A binder at this site has to cover a mixed surface, where the hydrophobic side chains of several helices lie among charged and polar ones. Burying the nonpolar parts is generally favorable, but any polar group that loses its water needs another partner. The target was a helix-turn-helix transcriptional regulator from Gammaproteobacteria, and the binder was a 63-residue minibinder.

Target sequence: MSSVHDYHQDIIDELIRWIAQQHDKTITTAIVAERAGFSHWHMQRIFKQRTGITLGRYIKNIRLGKAVFELIKGNETVIIIALQYGYESQQTFTRAIKSYTGLSPGVIKRLPNEQKMSLLEWVLNQNSQ

Starting binder sequence: MLMLVYKTLLSLRKKIKKKMREEGATWQTEVYDAVLESMIEYLEKLLAEQERRNKNGGSPKNQ

In the starting model, the binder's first helix lay against target Phe69, Met117 and Leu120, while its second ran from target Ile16 and Tyr58 past Leu124 to Lys73. Each variant was built from the best design so far, the incumbent, and ranked against it. All mutations were in the binder. Every structure and outcome here was computed, and no affinity was measured.

## Variant 1: position 27

Consider Trp27 to Met, which worsened predicted binding. On the binder's second helix, the tryptophan had rested against target Ile16, Thr51, Ile53 and Tyr58. With methionine, the binder could not be placed reliably. A slim, flexible chain may have been a poor substitute for a broad ring on this largely nonpolar patch. The starting design remained the incumbent.

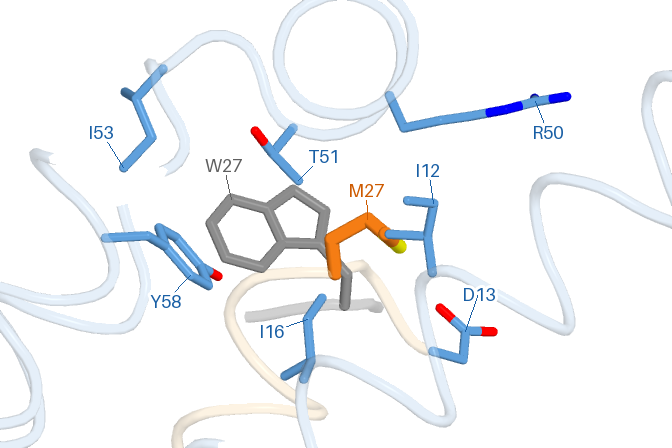
Trp27 to Met near target Ile16, Thr51, Ile53 and Tyr58, with the old side chain gray, the new one orange and target residues blue. The close-ups each come from a single predicted structure, whose polar contacts are dashed; the description keeps to bonds found in a majority of the models.

## Variant 2: positions 31, 33 and 42

In the variant combining Val31 to Ile, Asp33 to Leu and Tyr42 to Val, predicted recognition of the target was about the same. Ile31 kept target Ile16 but traded Tyr58 for Asn127. Leu33 gave up the salt bridge to target Arg17, and Val42 held target Phe69 while losing His23 and Lys73. Gains and losses may have cancelled, or each may have been small. None of these mutations was kept.

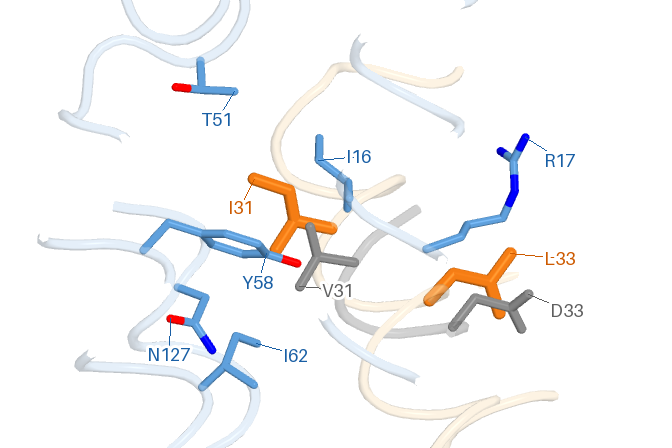
Val31 to Ile and Asp33 to Leu, with target Ile16, Arg17, Tyr58 and Asn127.

## Variant 3: positions 2, 12 and 27

Due to Leu2 to Lys, Leu12 to Tyr and Trp27 to Ser together, the modelled interaction was undermined. The leucines had touched target Lys73 and Glu121, respectively, and the variant had no dependable binding arrangement. Losing the tryptophan ring was a plausible cause, as was placing a positive charge near target Lys73, but the effects could not be separated. The incumbent stood.

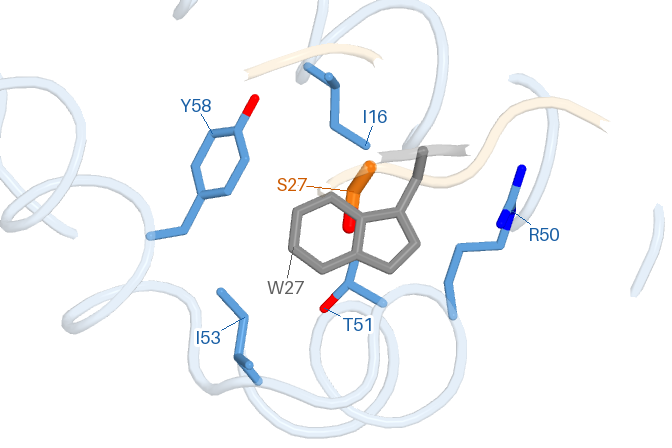
Trp27 to Ser, with target Ile16, Thr51, Ile53 and Tyr58.

## Variant 4: position 35

Consider Val35 to Leu, which improved predicted binding. In the middle of the second helix, valine had contacted target Ala20 and Leu124. Leucine kept both and also reached Ile62 and Asn127, while binder Leu43 gained contact with target Lys73. The extra carbon probably filled space that valine left open, and leucine also generally suits a helix better. This variant became the incumbent.

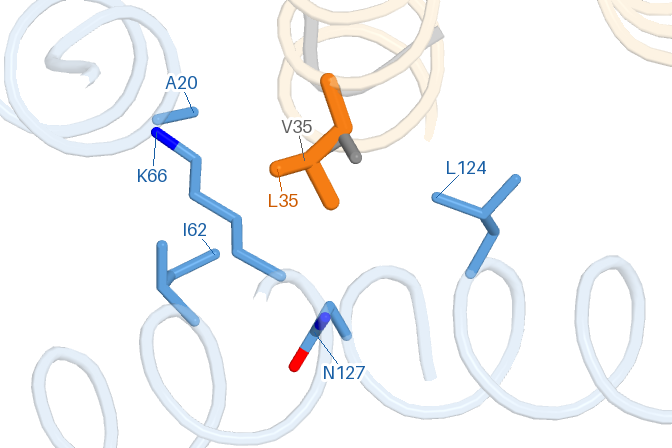
Val35 to Leu, with target Ala20, Ile62, Leu124 and Asn127.

## Variant 5: position 27

In the Trp27 to Met variant of this new incumbent, predicted recognition was poorer. Methionine touched target Ile16 and Thr51, just as tryptophan did in this background, so its partners alone did not explain the result. It may have covered them less fully. Farther along, binder Tyr42 and Leu43 lost contact with target Lys73, although binder Ser38 gained hydrogen bonds. Trp27 stayed.

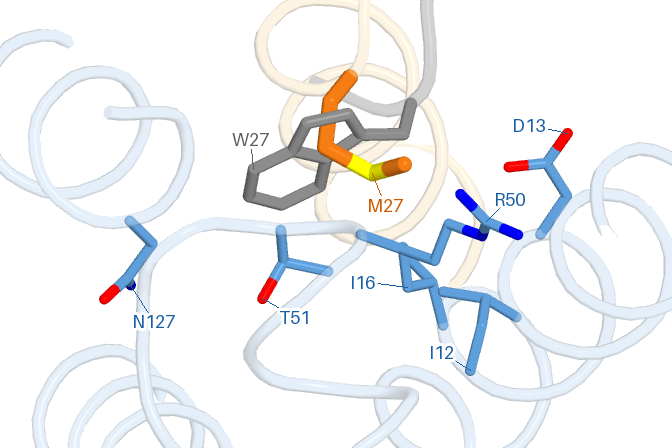
Trp27 to Met, with target Ile16, Arg50 and Thr51.

## Variant 6: position 27

Due to Trp27 to Pro, the computed interaction was severely undermined. The contacts with target Ile16 and Thr51 gave way to a complex too uncertain to interpret. Proline offers little surface and lacks the backbone hydrogen used in helical bonding, so it may have disturbed both packing and local shape. It was set aside.

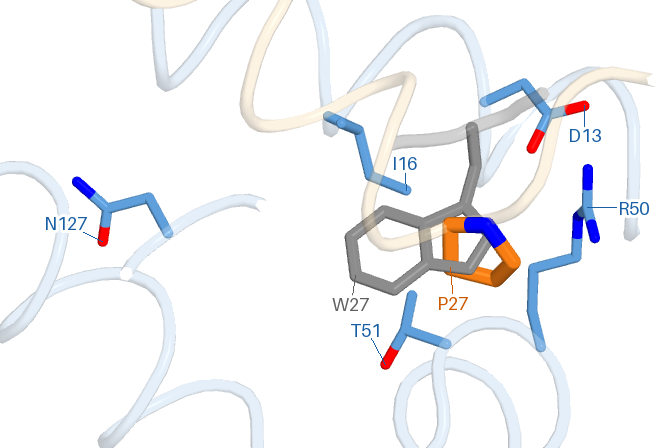
Trp27 to Pro, with target Asp13, Ile16 and Thr51.

## Variant 7: position 42

Consider Tyr42 to Ile, which strengthened predicted binding. Tyrosine had lain against target His23, Phe69 and Lys73. Isoleucine retained His23 and Phe69, and binder Leu46 took up contact with Lys73. A compact hydrophobic side chain may have let this end of the helix settle more comfortably, though the contacts gave no decisive reason. Ile42 joined Leu35 in the incumbent.

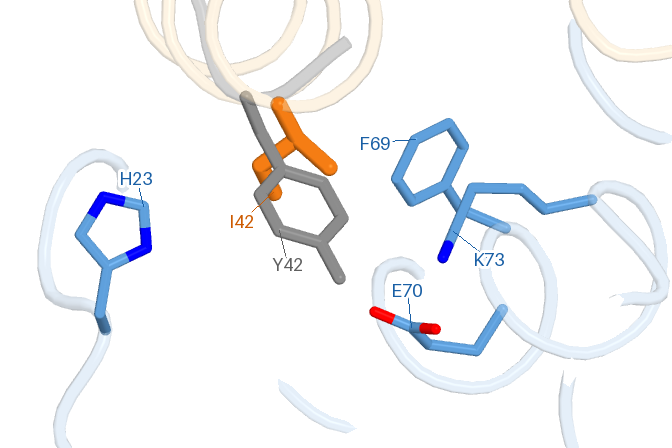
Tyr42 to Ile, with target His23, Phe69 and Lys73.

## Variant 8: position 9

In the Leu9 to Gln variant, predicted recognition was far poorer. On the first helix, leucine had met target Leu120, and with glutamine no trustworthy placement emerged. The two side chains are similar in size, which pointed to polarity as the problem: an amide is costly to bury against a surface that offers no hydrogen bonds. Leu9 was retained.

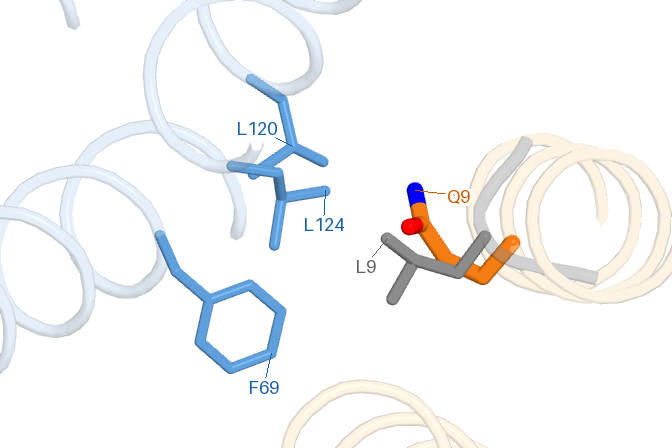
Leu9 to Gln, overlaid on the earlier design's pose, with target Phe69, Leu120 and Leu124.

## Variant 9: position 27

Due to Trp27 to Asp, the modelled interaction was greatly weakened. Where tryptophan had covered target Ile16 and Thr51, aspartate left the binder's position unresolved. A short, charged side chain would cover that patch poorly and might also be repelled by nearby target Asp13. The incumbent was unchanged.

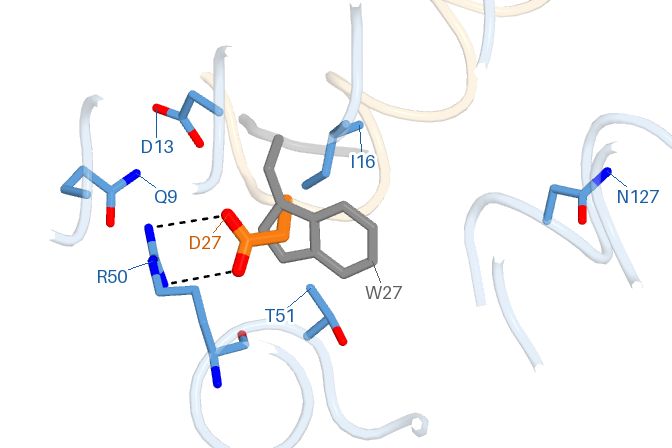
Trp27 to Asp, with target Asp13, Ile16, Arg50 and Thr51.

## Variant 10: position 37

Consider Glu37 to Gln, which left predicted binding about where it was. Glutamate had formed a salt bridge with target Arg17 and a hydrogen bond to Gln21, and the neutral amide kept only the hydrogen bond. The bridge seemed dispensable, perhaps because binder Glu30 and Asp33 also lay near that arginine. Glu37 stayed.

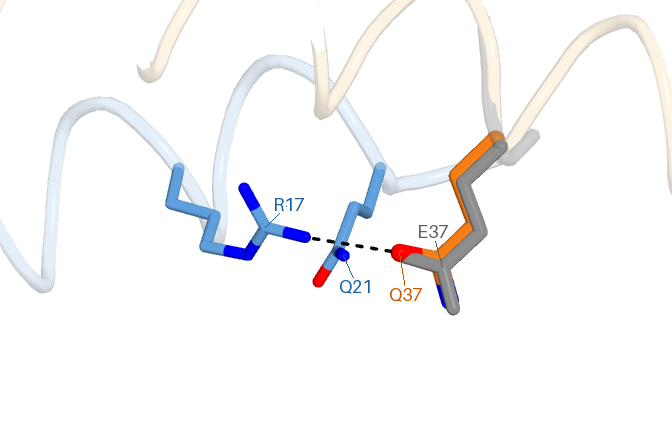
Glu37 to Gln, with target Arg17 and Gln21.

## Variant 11: positions 27, 31 and 46

In the variant combining Trp27 to Met, Val31 to Met and Leu46 to Asp, predicted recognition was far better. Met27 kept target Ile16 and Thr51. Val31 had touched target Ile16, Tyr58 and Asn127; Met31 kept the first two, added Thr51 and Ser128, and hydrogen-bonded through its backbone to Asn127. Asp46 replaced a nonpolar contact with target Lys73 by a salt bridge.

Longer reach at 31 and charge pairing at 46 were both plausible contributors, but neither was isolated. Met27 had been unfavorable alone, so its cost may have been outweighed or relieved by its new neighbor. All three mutations passed into the incumbent.

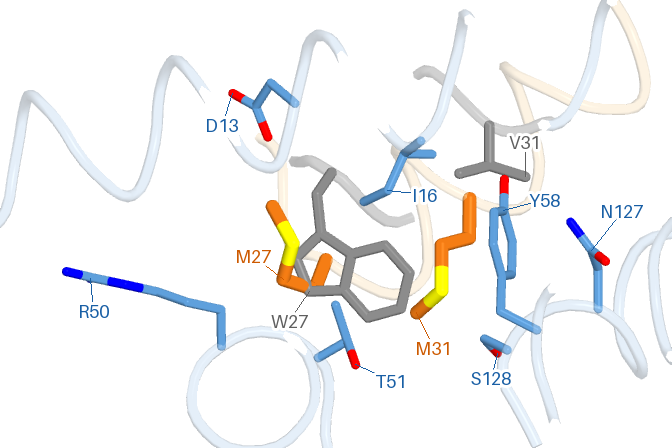
Val31 to Met and Trp27 to Met, with target Ile16, Thr51, Tyr58, Asn127 and Ser128.

## Variant 12: position 31

Due to Met31 to His, the predicted interaction was badly undermined. Histidine hydrogen-bonded to target Tyr58 and the backbone of Gln126, but lost methionine's contacts with Ile16, Thr51 and Ser128. The new polar bonds apparently did not repay the lost packing, a common result when those groups could bond to water instead. Met31 was retained.

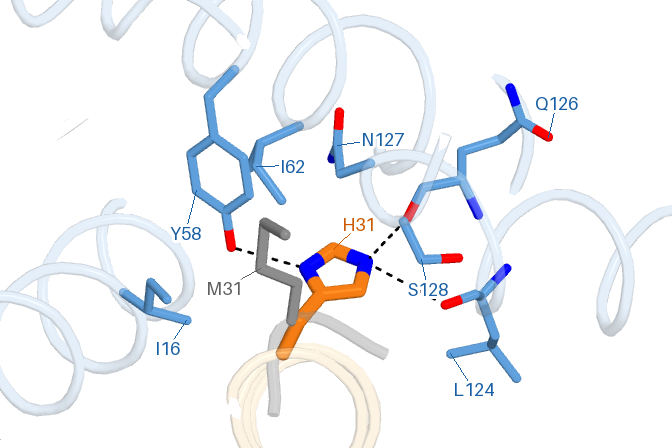
Met31 to His, with target Ile16, Tyr58, Gln126 and Asn127.

## Variant 13: positions 34, 36 and 37

Consider Ala34 to Phe, Leu36 to Tyr and Glu37 to Tyr, which together made predicted binding far worse. Ala34 had sat against target Ile16 and Arg17, Leu36 had touched Leu124, and Glu37 had paired with Arg17. The variant yielded no credible complex. Three aromatic rings may have crowded the interface, particularly where only a methyl group had been, but no single mutation could be blamed. All were dropped.

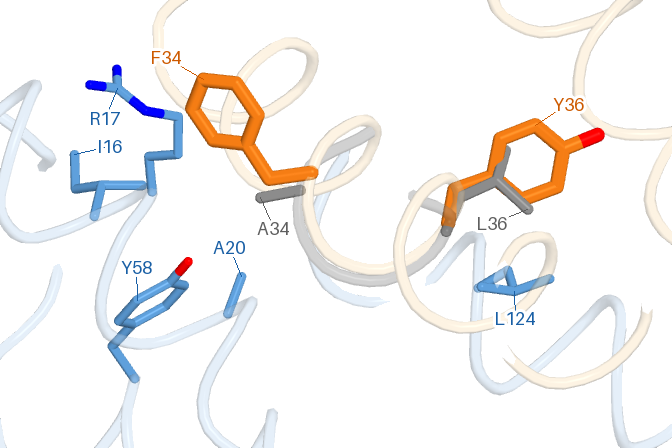
Ala34 to Phe and Leu36 to Tyr, with target Ile16, Arg17, Ala20 and Leu124.

## Variant 14: positions 28, 31 and 42

In the variant carrying Gln28 to Thr, Met31 to Leu and Ile42 to Gln, predicted recognition was essentially intact. Thr28 still met target Ser128, and Leu31 preserved methionine's contacts except for target Thr51. Gln42 stayed against target His23 and Phe69 and added a hydrogen bond to the histidine. Preserving most of the packing probably explained the tie, and the incumbent stood.

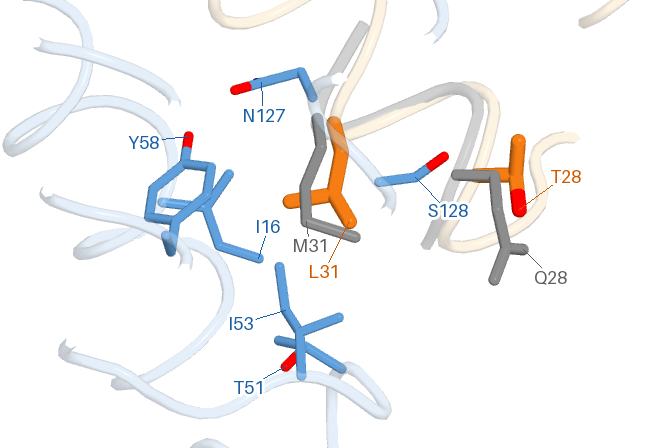
Met31 to Leu and Gln28 to Thr, with target Ile16, Tyr58, Asn127 and Ser128.

## Variant 15: position 30

With Glu30 to Arg, the modelled interaction was largely undisturbed. Glutamate had bridged to target Arg17 while lying near the like charge of Asp13. Arginine paired with Asp13 instead. Because the target presented both charges here, the reversal seemed to exchange one partner for another. The mutation was not carried forward.

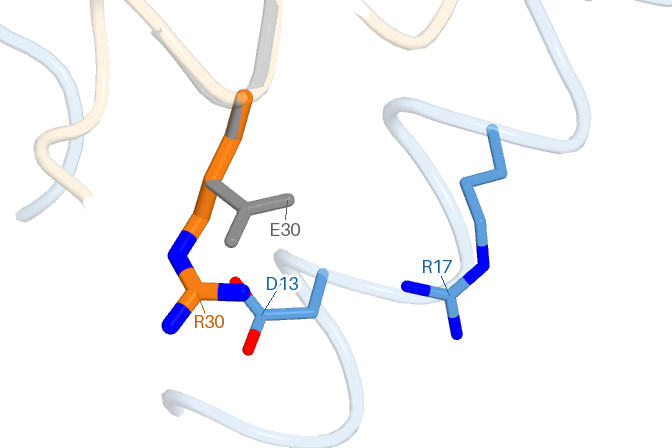
Glu30 to Arg, with target Asp13 and Arg17.

## Variant 16: positions 30, 35 and 37

Consider Glu30 to Ser, Leu35 to Phe and Glu37 to Asp, which together worsened predicted binding. Ser30 lost its salt bridge and only grazed target Ile16 and Arg17, whereas Asp37 maintained a bridge to Arg17. Phe35 kept target Ile62, Lys66 and Leu124, added Gly65 and Val123, and lost Asn127. Binder Met31 also lost its backbone bond to that asparagine. The ring may have shifted the helix, although the other mutations could have contributed. The incumbent held.

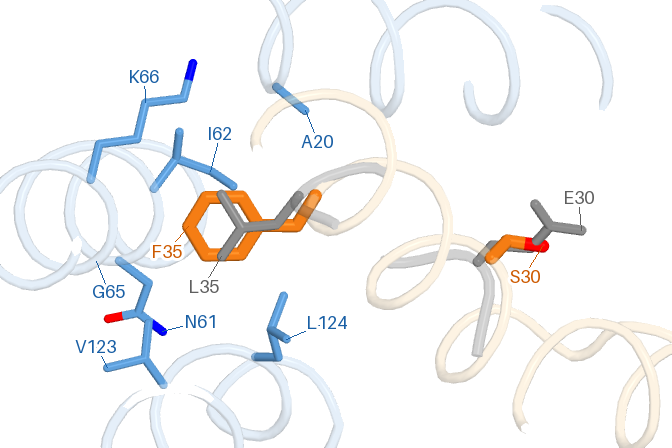
Leu35 to Phe and Glu30 to Ser, with target Ile62, Gly65, Lys66, Val123 and Leu124.

## Variant 17: position 31

In the Met31 to Ala variant, predicted recognition was poorer. Methionine had stretched across target Ile16, Thr51, Tyr58 and Ser128, while alanine merely brushed Ile16, Tyr58 and Asn127. Being nonpolar was apparently insufficient without the length to reach those surfaces. Met31 stayed.

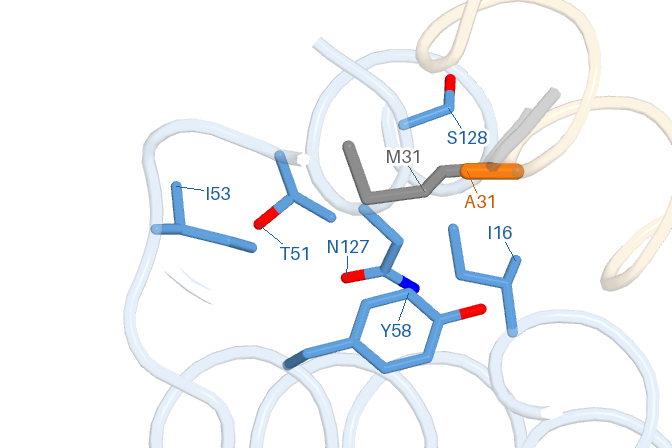
Met31 to Ala, with target Ile16, Thr51, Tyr58 and Asn127.

## Variant 18: position 5

Due to Val5 to Tyr, the computed interaction was weakened. On the first helix, valine had touched target Met117. Tyrosine kept that contact, reached Ile72 and Lys73, and hydrogen-bonded to the Ile72 backbone. However, binder Met1 lost target Lys73, binder Leu4 lost Asn113, and binder Met31 lost its bond to Asn127. Accommodating the ring may have displaced the binder enough to outweigh the local gains. Val5 was retained.

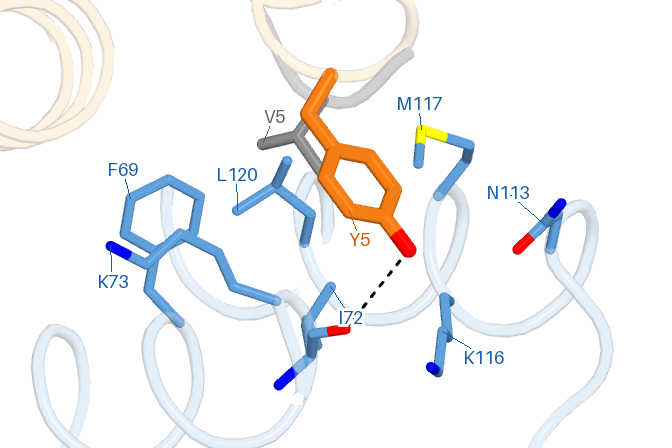
Val5 to Tyr, with target Ile72, Lys73, Asn113 and Met117.

## The resulting design and what the predictions favor

Variant 11 was the best overall, with predicted binding far better than that of the start. It carried Trp27 to Met, Val31 to Met, Val35 to Leu, Tyr42 to Ile and Leu46 to Asp, and its interface was modelled with confidence.

Final binder sequence: MLMLVYKTLLSLRKKIKKKMREEGATMQTEMYDALLESMIEILEKDLAEQERRNKNGGSPKNQ

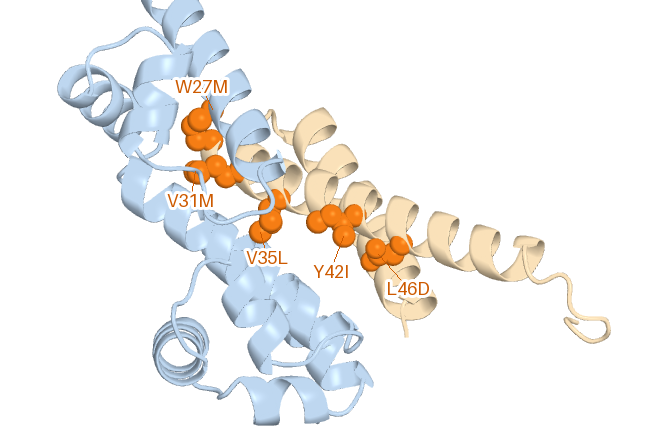
The whole final complex, with the target pale blue, the binder pale orange and side chains that differ from the start as orange spheres.

The predictions favored a binder whose second helix laid well-sized hydrophobic side chains along the target. Position 31 was best served by a long nonpolar chain reaching target Ile16 and Tyr58, namely methionine or, in one combination, leucine. Leucine was favored at 35, against target Ile62 and Leu124, and isoleucine over tyrosine at 42, against target His23 and Phe69. At 27, tryptophan beat every single replacement tried, and methionine succeeded only alongside Met31 and Asp46. On the first helix, Leu9 supplied an apparently important nonpolar contact with target Leu120.

Charge was more negotiable. The best design paired Asp46 with target Lys73, but binder position 30 tolerated reversal and 37 tolerated a neutral amide. The predictions argued against proline or aspartate at 27, histidine or alanine at 31, glutamine at 9, tyrosine at 5, and aromatic rings introduced together at 34, 36 and 37. Overall, they favored filling the nonpolar patches without crowding them, and an added hydrogen bond did not make up for lost packing.